# Minibinder variants against a CYTH domain-containing protein

The site on this CYTH domain-containing protein from Actinomycetes poses a mixed chemical problem. Its strands and loops set acidic side chains among histidines, arginines and small nonpolar patches, so a binder must cover hydrophobic surface without stranding nearby charges. All structures here are modelled, and each gain, loss or retention of binding is computed rather than measured.

Target sequence: MGGSADGFIETERKYEAEAGFVLPDLSGLAAVAAVTAPRVHRLRAVYVDTADHRLLAARITLRRRTGGTDAGWPLKLPAGVDSRREVHAPLGRSARAVPAGLAARVSGWTGGQPLLPIARLDTTRTVRHLTGHDGQVLAEIADDLVTGSLPVPGQPGWRRAASWRELEVELGTGSRDLLDAVALQLQEAGARPSAAASKLGRLLGTDRAGKG

Starting 75-residue minibinder: QYPLDPFETLRNLRQKLRYFALRAAAGGAHYDDLSDEDVQDDIAEAWAALRELQRSGGIKEADYRELRARLEALQ

Computed backbone of the complex, before any changes:
């Protein structure tokens, strides 16, 4: 039933947090038996889009990710409230070539315009899981320290443009009621729902506001 | 050797199998720059990961049956 050829449905919510934010104790929430010890990943993602950001305008992101356990080409498309459809191609032989099948899937939005590197995100991700009484992972909490960089005009290389802390809560086998309960706890502790739909959107909005 | 998280492993396996299903439906070799050998190696690694999740108790029986059926369909 989850075997759709159009990818995987990901349900998640995003929050912004200050550097001093402390994750509240979530072990008291209904259905939660435990919160796992943190695990740390160091991730890099180079995002591609048209020069005028047609994918981002359609709430689509495509990137080459390295680091962690999921290196590859995640393509995320809108699928509803808090939900994205995800296709994740493995890394190919080329360091920079977007898999042709993924490029074809987004060609309706790109209109034949080339996909170019438009941003790089370097993330230190600290992951915890909310587990149920049967040991299943109800939700994953990613506590991210993000550094965003933009291409240097007219030359190779990247310039640092922003840094921020962001939380992502991704649903596993848990219910949307659990997402609501976690949202209340995070906000009470000082996090706030993110206005940006993606890390890329956060970077480019901040870059726009921060005078490039 | 760093042990793999069963949740992350299961998520990664589902993503890989969905990609290969899309690839097969689209005619394969024009979808990306992977060779047939690359694909078969990845399918073999996916089988190994699925068997290890089952052996270690890191996957529920219903999820195991679903993923096994998806892998069988790719052969």
């Amino acid at each position: 039933m989850g075997g759709s050829a159009d990818g995987f449905i990901e349900t998640e919510r995003k929050y912004e947090a200050e550097a001093g934010f402390v994750l509240p104790d979530l072990s008291g929430l209904a259905a939660v038996a435990a919160v796992t010890a943190p695990r740390v990943h160091r991730l890099r993602a180079v995002y591609v889009d048209t020069a005028d950001h047609r994918l981002l305008a359609a709430r689509i992101t495509l990137r080459r990710r390295t680091g962690g356990t999921d290196a590859g080409w995640p393509l995320k498309l809108p699928a509803g409230v808090d939900s994205r459809r995800e296709v994740h191609a493995p890394l190919g032989r080329s360091a920079r070539a977007v898999p042709a099948g993924l490029a074809a899937r987004v060609s309706g939005w790109t209109g034949g315009q080339p996909l170019l590197p438009i941003a790089r995100l370097d993330t230190t991700r600290t992951v915890r899981h909310l587990t149920g009484h049967d040991g299943q992972v109800l939700a994953e909490i990613a506590d991210d320290l993000v550094t965003g960089s933009l291409p240097v005009p007219g030359q190779p290389g990247w310039r640092r443009a922003a840094s921020w802390r962001e939380l992502e809560v991704e649903l596993g086998t848990g219910s949307r009621d659990l997402l609501d309960a976690v949202a209340l706890q995070l906000q009470e502790a000082g996090a706030r729902p993110s206005a940006a739909a993606s890390k890329l959107g956060r970077l480019l909005g901040t870059d726009r506001a921060g005078k490039g | 050797q760093y042990p793999l998280d069963p949740f992350e492993t299961l998520r990664n396996l589902r993503q890989k199998l969905r990609y290969f299903a899309l690839r097969a439906a689209a005619g394969g070799a024009h979808y990306d720059d992977l060779s047939d050998e690359d694909v078969q190696d990845d399918i073999a690694e996916a089988w190994a990961a699925l068997r290890e999740l089952q052996r270690s108790g890191g996957i529920k029986e219903a999820d195991y049956r679903e993923l096994r059926a998806r892998l069988e369909a790719l052969q």

Each step mutates the working design, the best binder so far, and is compared with it. Mutations carry forward only when they improve on it.

## The first helix and its flanking loops

Step 1 combines Phe7→Leu and Tyr31→Ala, and this form is predicted to grip the target less tightly. Beforehand, binder Phe7 rests against target His129, Val137, Glu140 and Gly172, while binder Tyr31 forms backbone hydrogen bonds with target Ala100 and Gly101. The variant cannot be placed reliably, so contacts do not explain the loss.

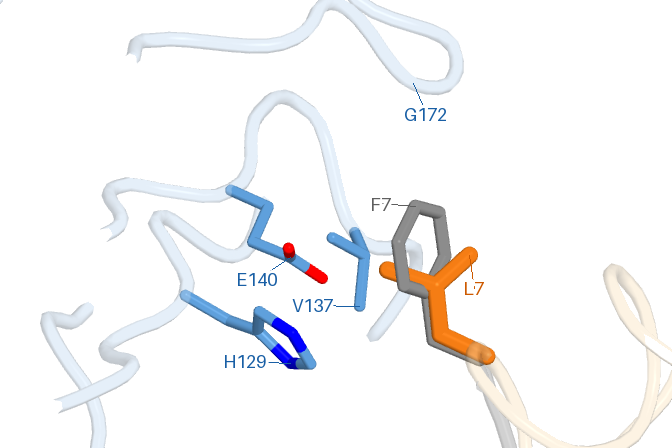
Phe7→Leu is overlaid on the earlier pose, with the old side chain gray, the new one orange, and target His129, Val137, Glu140 and Gly172 blue. In every panel, a dashed line is a polar contact in that particular model; the text goes by what most predictions agree on, which may be fewer bonds.

Step 2, Leu22→Gln with Asp32→Glu, gives what is expected to be a far worse binder. Binder Leu22 lies against target Val87 and Arg105, whereas binder Asp32 only grazes the surface. A polar amide may suit the valine poorly, but the new pose is uncertain and neither mutation is isolated.

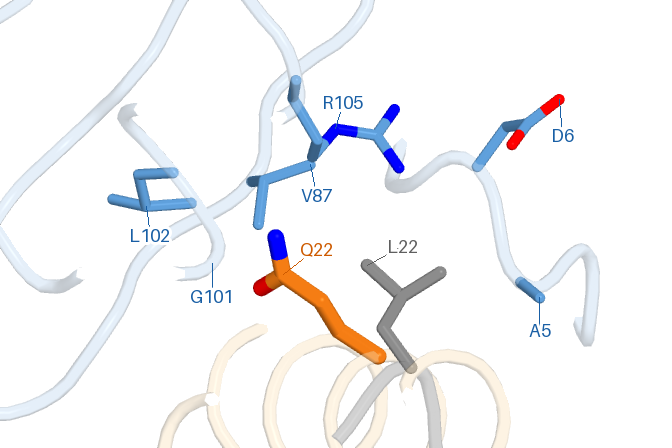
Leu22→Gln is overlaid on the earlier pose beside target Val87, Gly101, Leu102 and Arg105.

In step 3, Phe7→Leu with Glu66→Asp renders the binder much less potent in predicted binding. Leucine removes the aromatic ring, while binder Glu66, in the third helix, has no stable target contact to lose. Without a dependable pose, the size of the drop is unexplained.

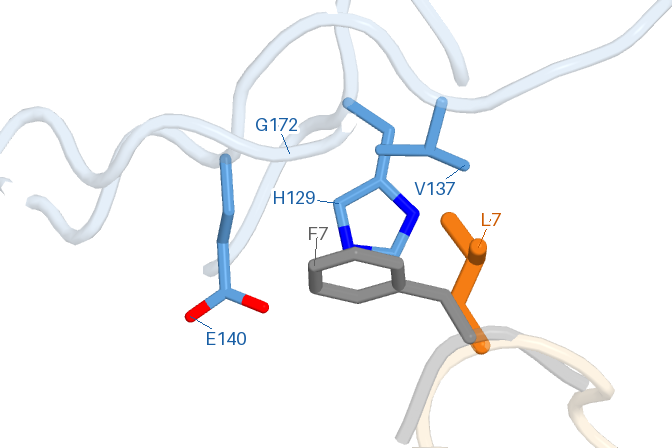
Phe7→Leu is superimposed on the earlier pose near target His129, Val137, Glu140 and Gly172.

Step 4 makes the Pro3→Asp, Arg18→Lys variant, which is computed to bind far worse. Binder Pro3 sits in the opening loop without a lasting contact, and binder Arg18 leans on target Phe8. Losing proline's rigidity or arginine's flat guanidinium group could matter, but no trustworthy pose distinguishes them.

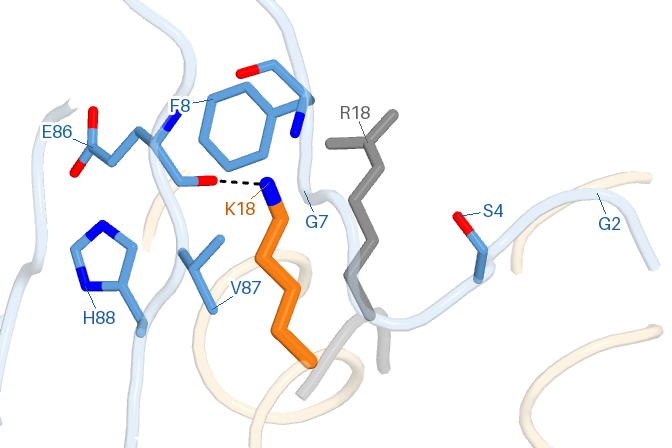
Arg18→Lys is shown with target Gly7, Phe8, Glu86 and His88.

## The second and third helices

Following Asp42→His and Leu67→Tyr in step 5, the complex shows greatly improved predicted binding. In the binder's second helix, Asp42 only brushes target Pro90, whereas histidine settles against it, plausibly because a ring suits proline better than a carboxylate does. Binder Tyr67, in the third helix, makes no consistent contact in this model. Elsewhere, binder Leu4 and Glu8 gain packing against target Thr69, while binder Gln15 loses its hydrogen bonds. Neither mutation can take sole credit, and both enter the working design.

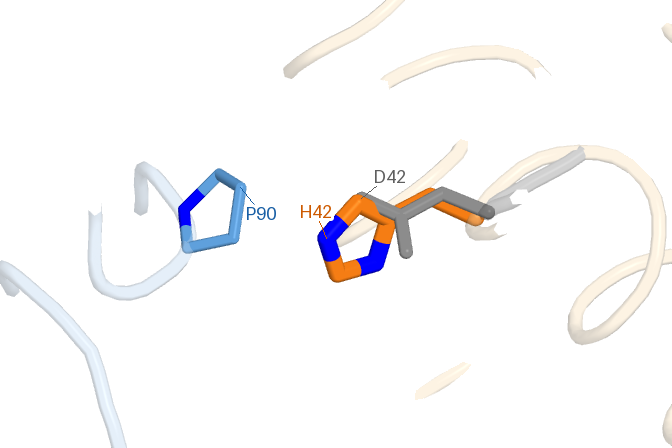
Asp42→His is shown beside target Pro90.

Step 6 introduces Tyr31→Asp and Asp38→Glu, a form predicted to hold the target much less tightly. Binder Glu38 preserves the second helix's salt bridge to target Arg93. In the preceding binder loop, Asp31 disengages and Asp33 loses its hydrogen bond to that arginine's backbone. Extra charge may unsettle this already acidic loop, although the longer Glu38 could also contribute.

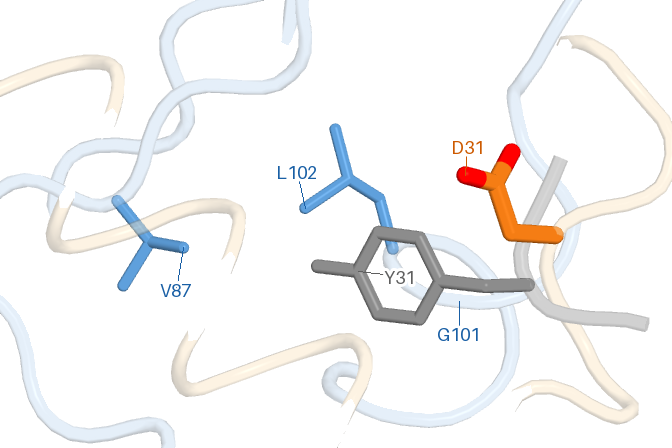
Tyr31→Asp is shown with target Val87, Gly101 and Leu102.

## The first helix along the target's strands

In step 7, Arg11→Lys with Leu22→Phe leaves the binder less potent in modelled binding. Binder position 11 exchanges a salt bridge with target Glu140 for one with Glu170. Binder Phe22 keeps contact with target Val87 and trades Ala5 for Arg105. Charge and hydrophobicity are conserved, so side-chain shape may be responsible at either position.

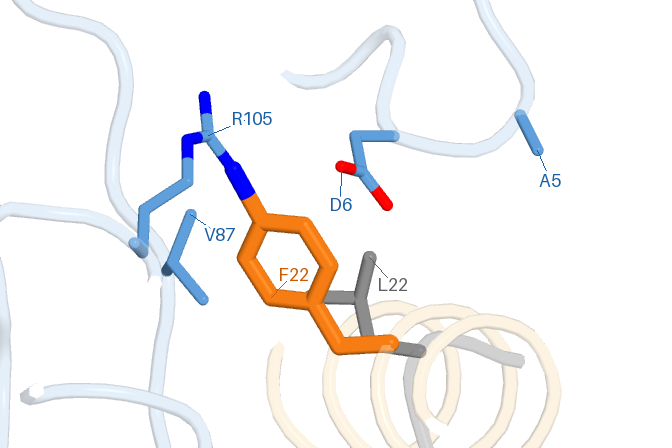
Leu22→Phe is shown with target Ala5, Val87 and Arg105.

Step 8 pairs Phe7→Leu with Arg11→His, and the variant is expected to bind far worse. Binder Leu7 retains only target Val137. Binder His11, shorter than arginine and mostly neutral, gives up the salt bridge to target Glu140 and merely skims Glu86. Weakening packing and charge pairing together probably costs this end of the helix its hold.

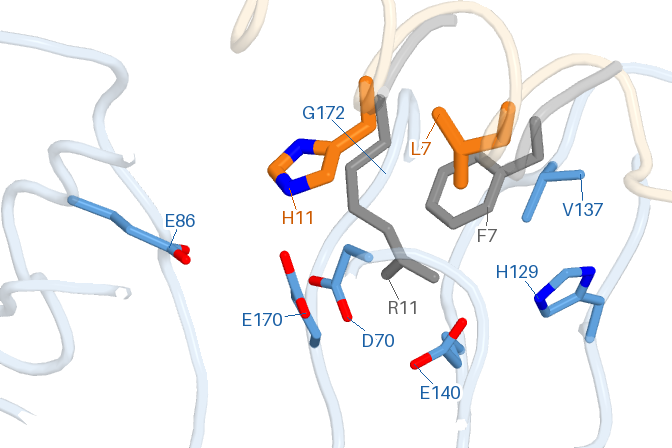
Phe7→Leu and Arg11→His are shown with target Glu86, His129, Val137, Glu140 and Glu170.

After Arg18→Ser in step 9, the complex shows improved computed binding. The arginine lies against target Gly7 and Phe8 and hydrogen-bonds to the Glu86 backbone, whereas serine bonds to the backbone of target His88. Binder Gln15 gains hydrogen bonds to target Asp70 and Glu86, and binder Arg11 reaches that aspartate too. The smaller side chain may let the helix seat better. Ser18 joins the working design.

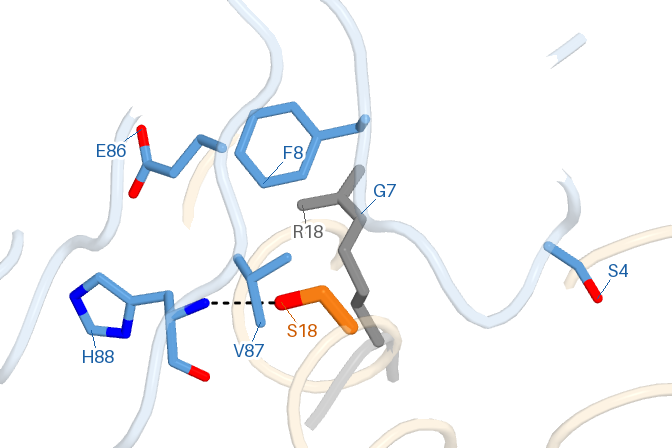
Arg18→Ser is shown with target Gly7, Phe8, Glu86, Val87 and His88.

## The opening loop, first helix and connecting loop

The Tyr2→Glu form in step 10 is predicted to grip the target about as tightly. In the binder's opening loop, packing against target Arg39 becomes a salt bridge with it, while binder Pro3 loses its backbone hydrogen bond to the same residue. These changes may offset each other, and Tyr2 stays.

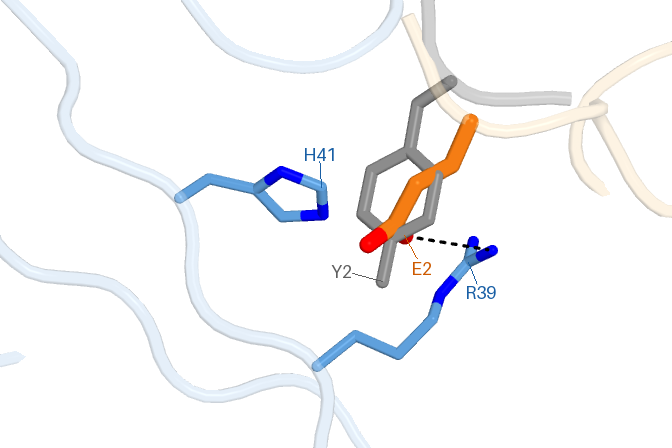
Tyr2→Glu is shown with target Arg39 and His41.

Step 11, Phe7→Thr with Leu34→Phe, yields a far worse predicted binder. Threonine offers much less nonpolar surface, and phenylalanine adds bulk where binder loop residue Leu34 meets target Pro90. Either could be harmful, but the pose is too uncertain to tell.

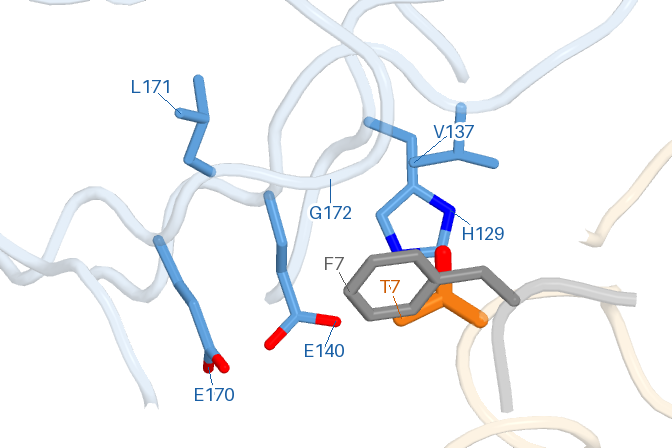
Phe7→Thr is shown with target His129, Val137, Glu140 and Gly172.

In step 12, Arg14→Tyr and Gln15→Asp make the binder far less potent in computed binding. Binder Tyr14 keeps contact with target Phe8 and adds a hydrogen bond to the Gly7 backbone. Binder Asp15, however, loses glutamine's hydrogen bonds to target Asp70 and Glu86 and puts negative charge beside the latter. Binder Arg11 also loses its bridge to target Glu140. Repulsion is a plausible cause, though it is not tested alone.

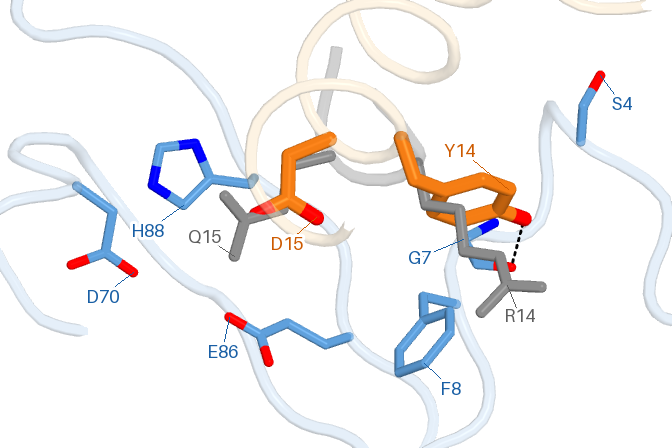
Arg14→Tyr and Gln15→Asp are shown with target Gly7, Phe8, Asp70, Glu86 and His88.

Step 13 makes the loop mutations Asp5→Thr and Tyr31→Thr, and this variant is predicted to bind better. Binder position 5 swaps a hydrogen bond to target His129 for packing against it. Binder Thr31 loses tyrosine's packing and backbone hydrogen bonds and only grazes target Ala100, while binder Leu22 gains contact with target Gly101. These contacts do not readily explain the gain. Both threonines are carried forward.

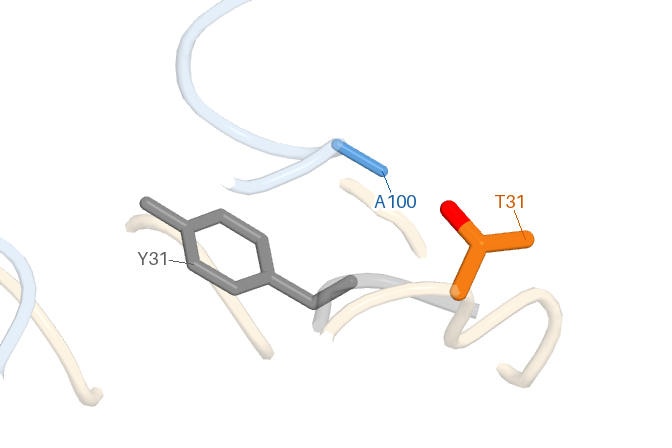
Tyr31→Thr is shown near target Ala100, with the old binder laid onto the new pose.

## The patch around target Val137

Following Phe7→Leu alone in step 14, the complex shows essentially unchanged predicted binding. Leucine keeps target His129 and Val137 but loses Glu140, Glu170 and Gly172, suggesting that the retained packing suffices here. Earlier losses involving this mutation may therefore reflect its partner mutations or the different backgrounds. The working design keeps Phe7.

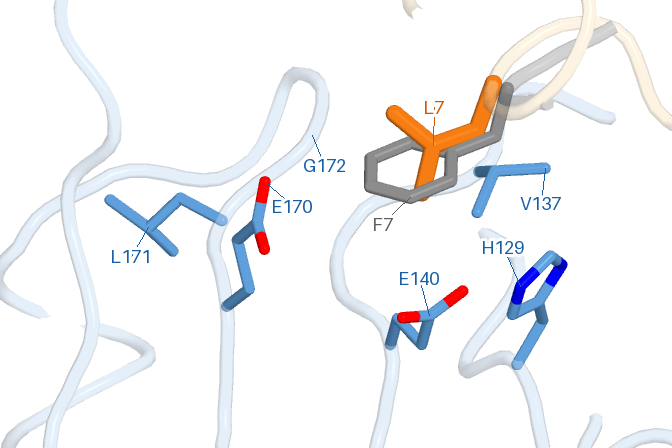
Phe7→Leu is shown with target His129, Val137, Glu140, Glu170 and Gly172.

Step 15 combines Phe7→His and Tyr67→Thr, a form expected to grip the target far less tightly. Binder His7 retains only target Val137. Binder Tyr67 by now rests against target Phe8, a contact that threonine loses, and binder Arg11 loses its bridge to target Glu170. Reduced nonpolar coverage at either mutated position could account for the decline.

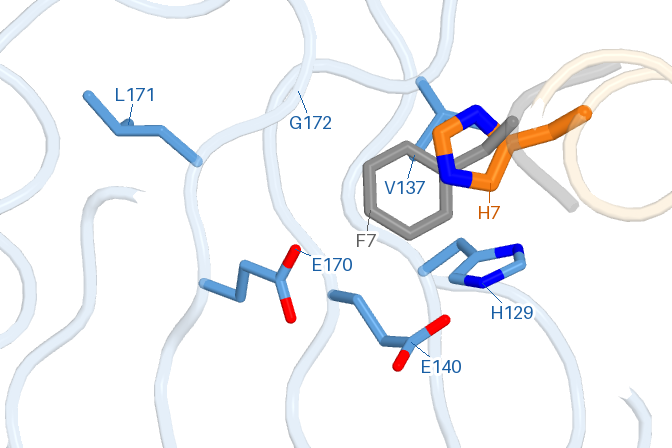
Phe7→His is shown with target His129, Val137, Glu140, Glu170 and Gly172.

## The whole interface

The best design is that of step 13, carrying Asp5→Thr, Arg18→Ser, Tyr31→Thr, Asp42→His and Leu67→Tyr. It is predicted to bind far better than the start, and its interface is modelled with confidence.

Final sequence: QYPLTPFETLRNLRQKLSYFALRAAAGGAHTDDLSDEDVQDHIAEAWAALRELQRSGGIKEADYREYRARLEALQ

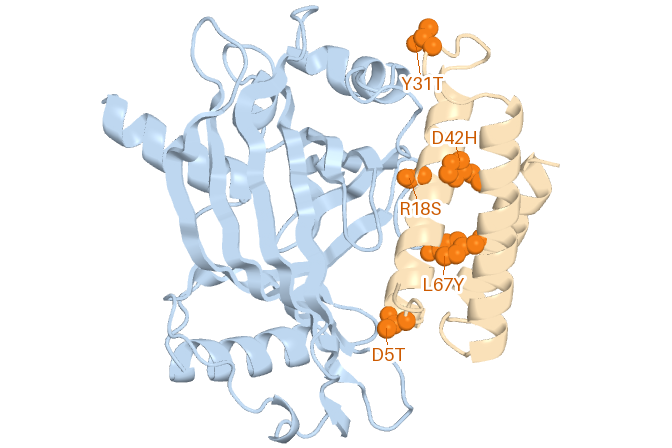
The final complex shows the target in pale blue, the binder in pale orange, and side chains that differ from the start as orange spheres.

The predictions favor a binder whose first helix carries most of the interface. Position 7 suits a sizeable hydrophobic side chain, phenylalanine or, in the final background, leucine, against target His129 and Val137. Binder Arg11 pairs with target Glu140 and Glu170, and neutral binder Gln15 hydrogen-bonds to target Asp70 and Glu86. Binder Leu22 covers target Val87. A small, polar serine at position 18 is the only improvement traced to a single mutation.

Around this helix, the favored binder sets Leu34 and His42 against target Pro90, Asp38 against target Arg93, and Tyr67 against target Phe8. Threonines at binder positions 5 and 31 are favored as a pair. The predictions argue against aspartate at binder positions 15 and 31, polar residues at 7, and the tested replacements of Arg11 and Leu22, although each of these cautions rests on paired mutations.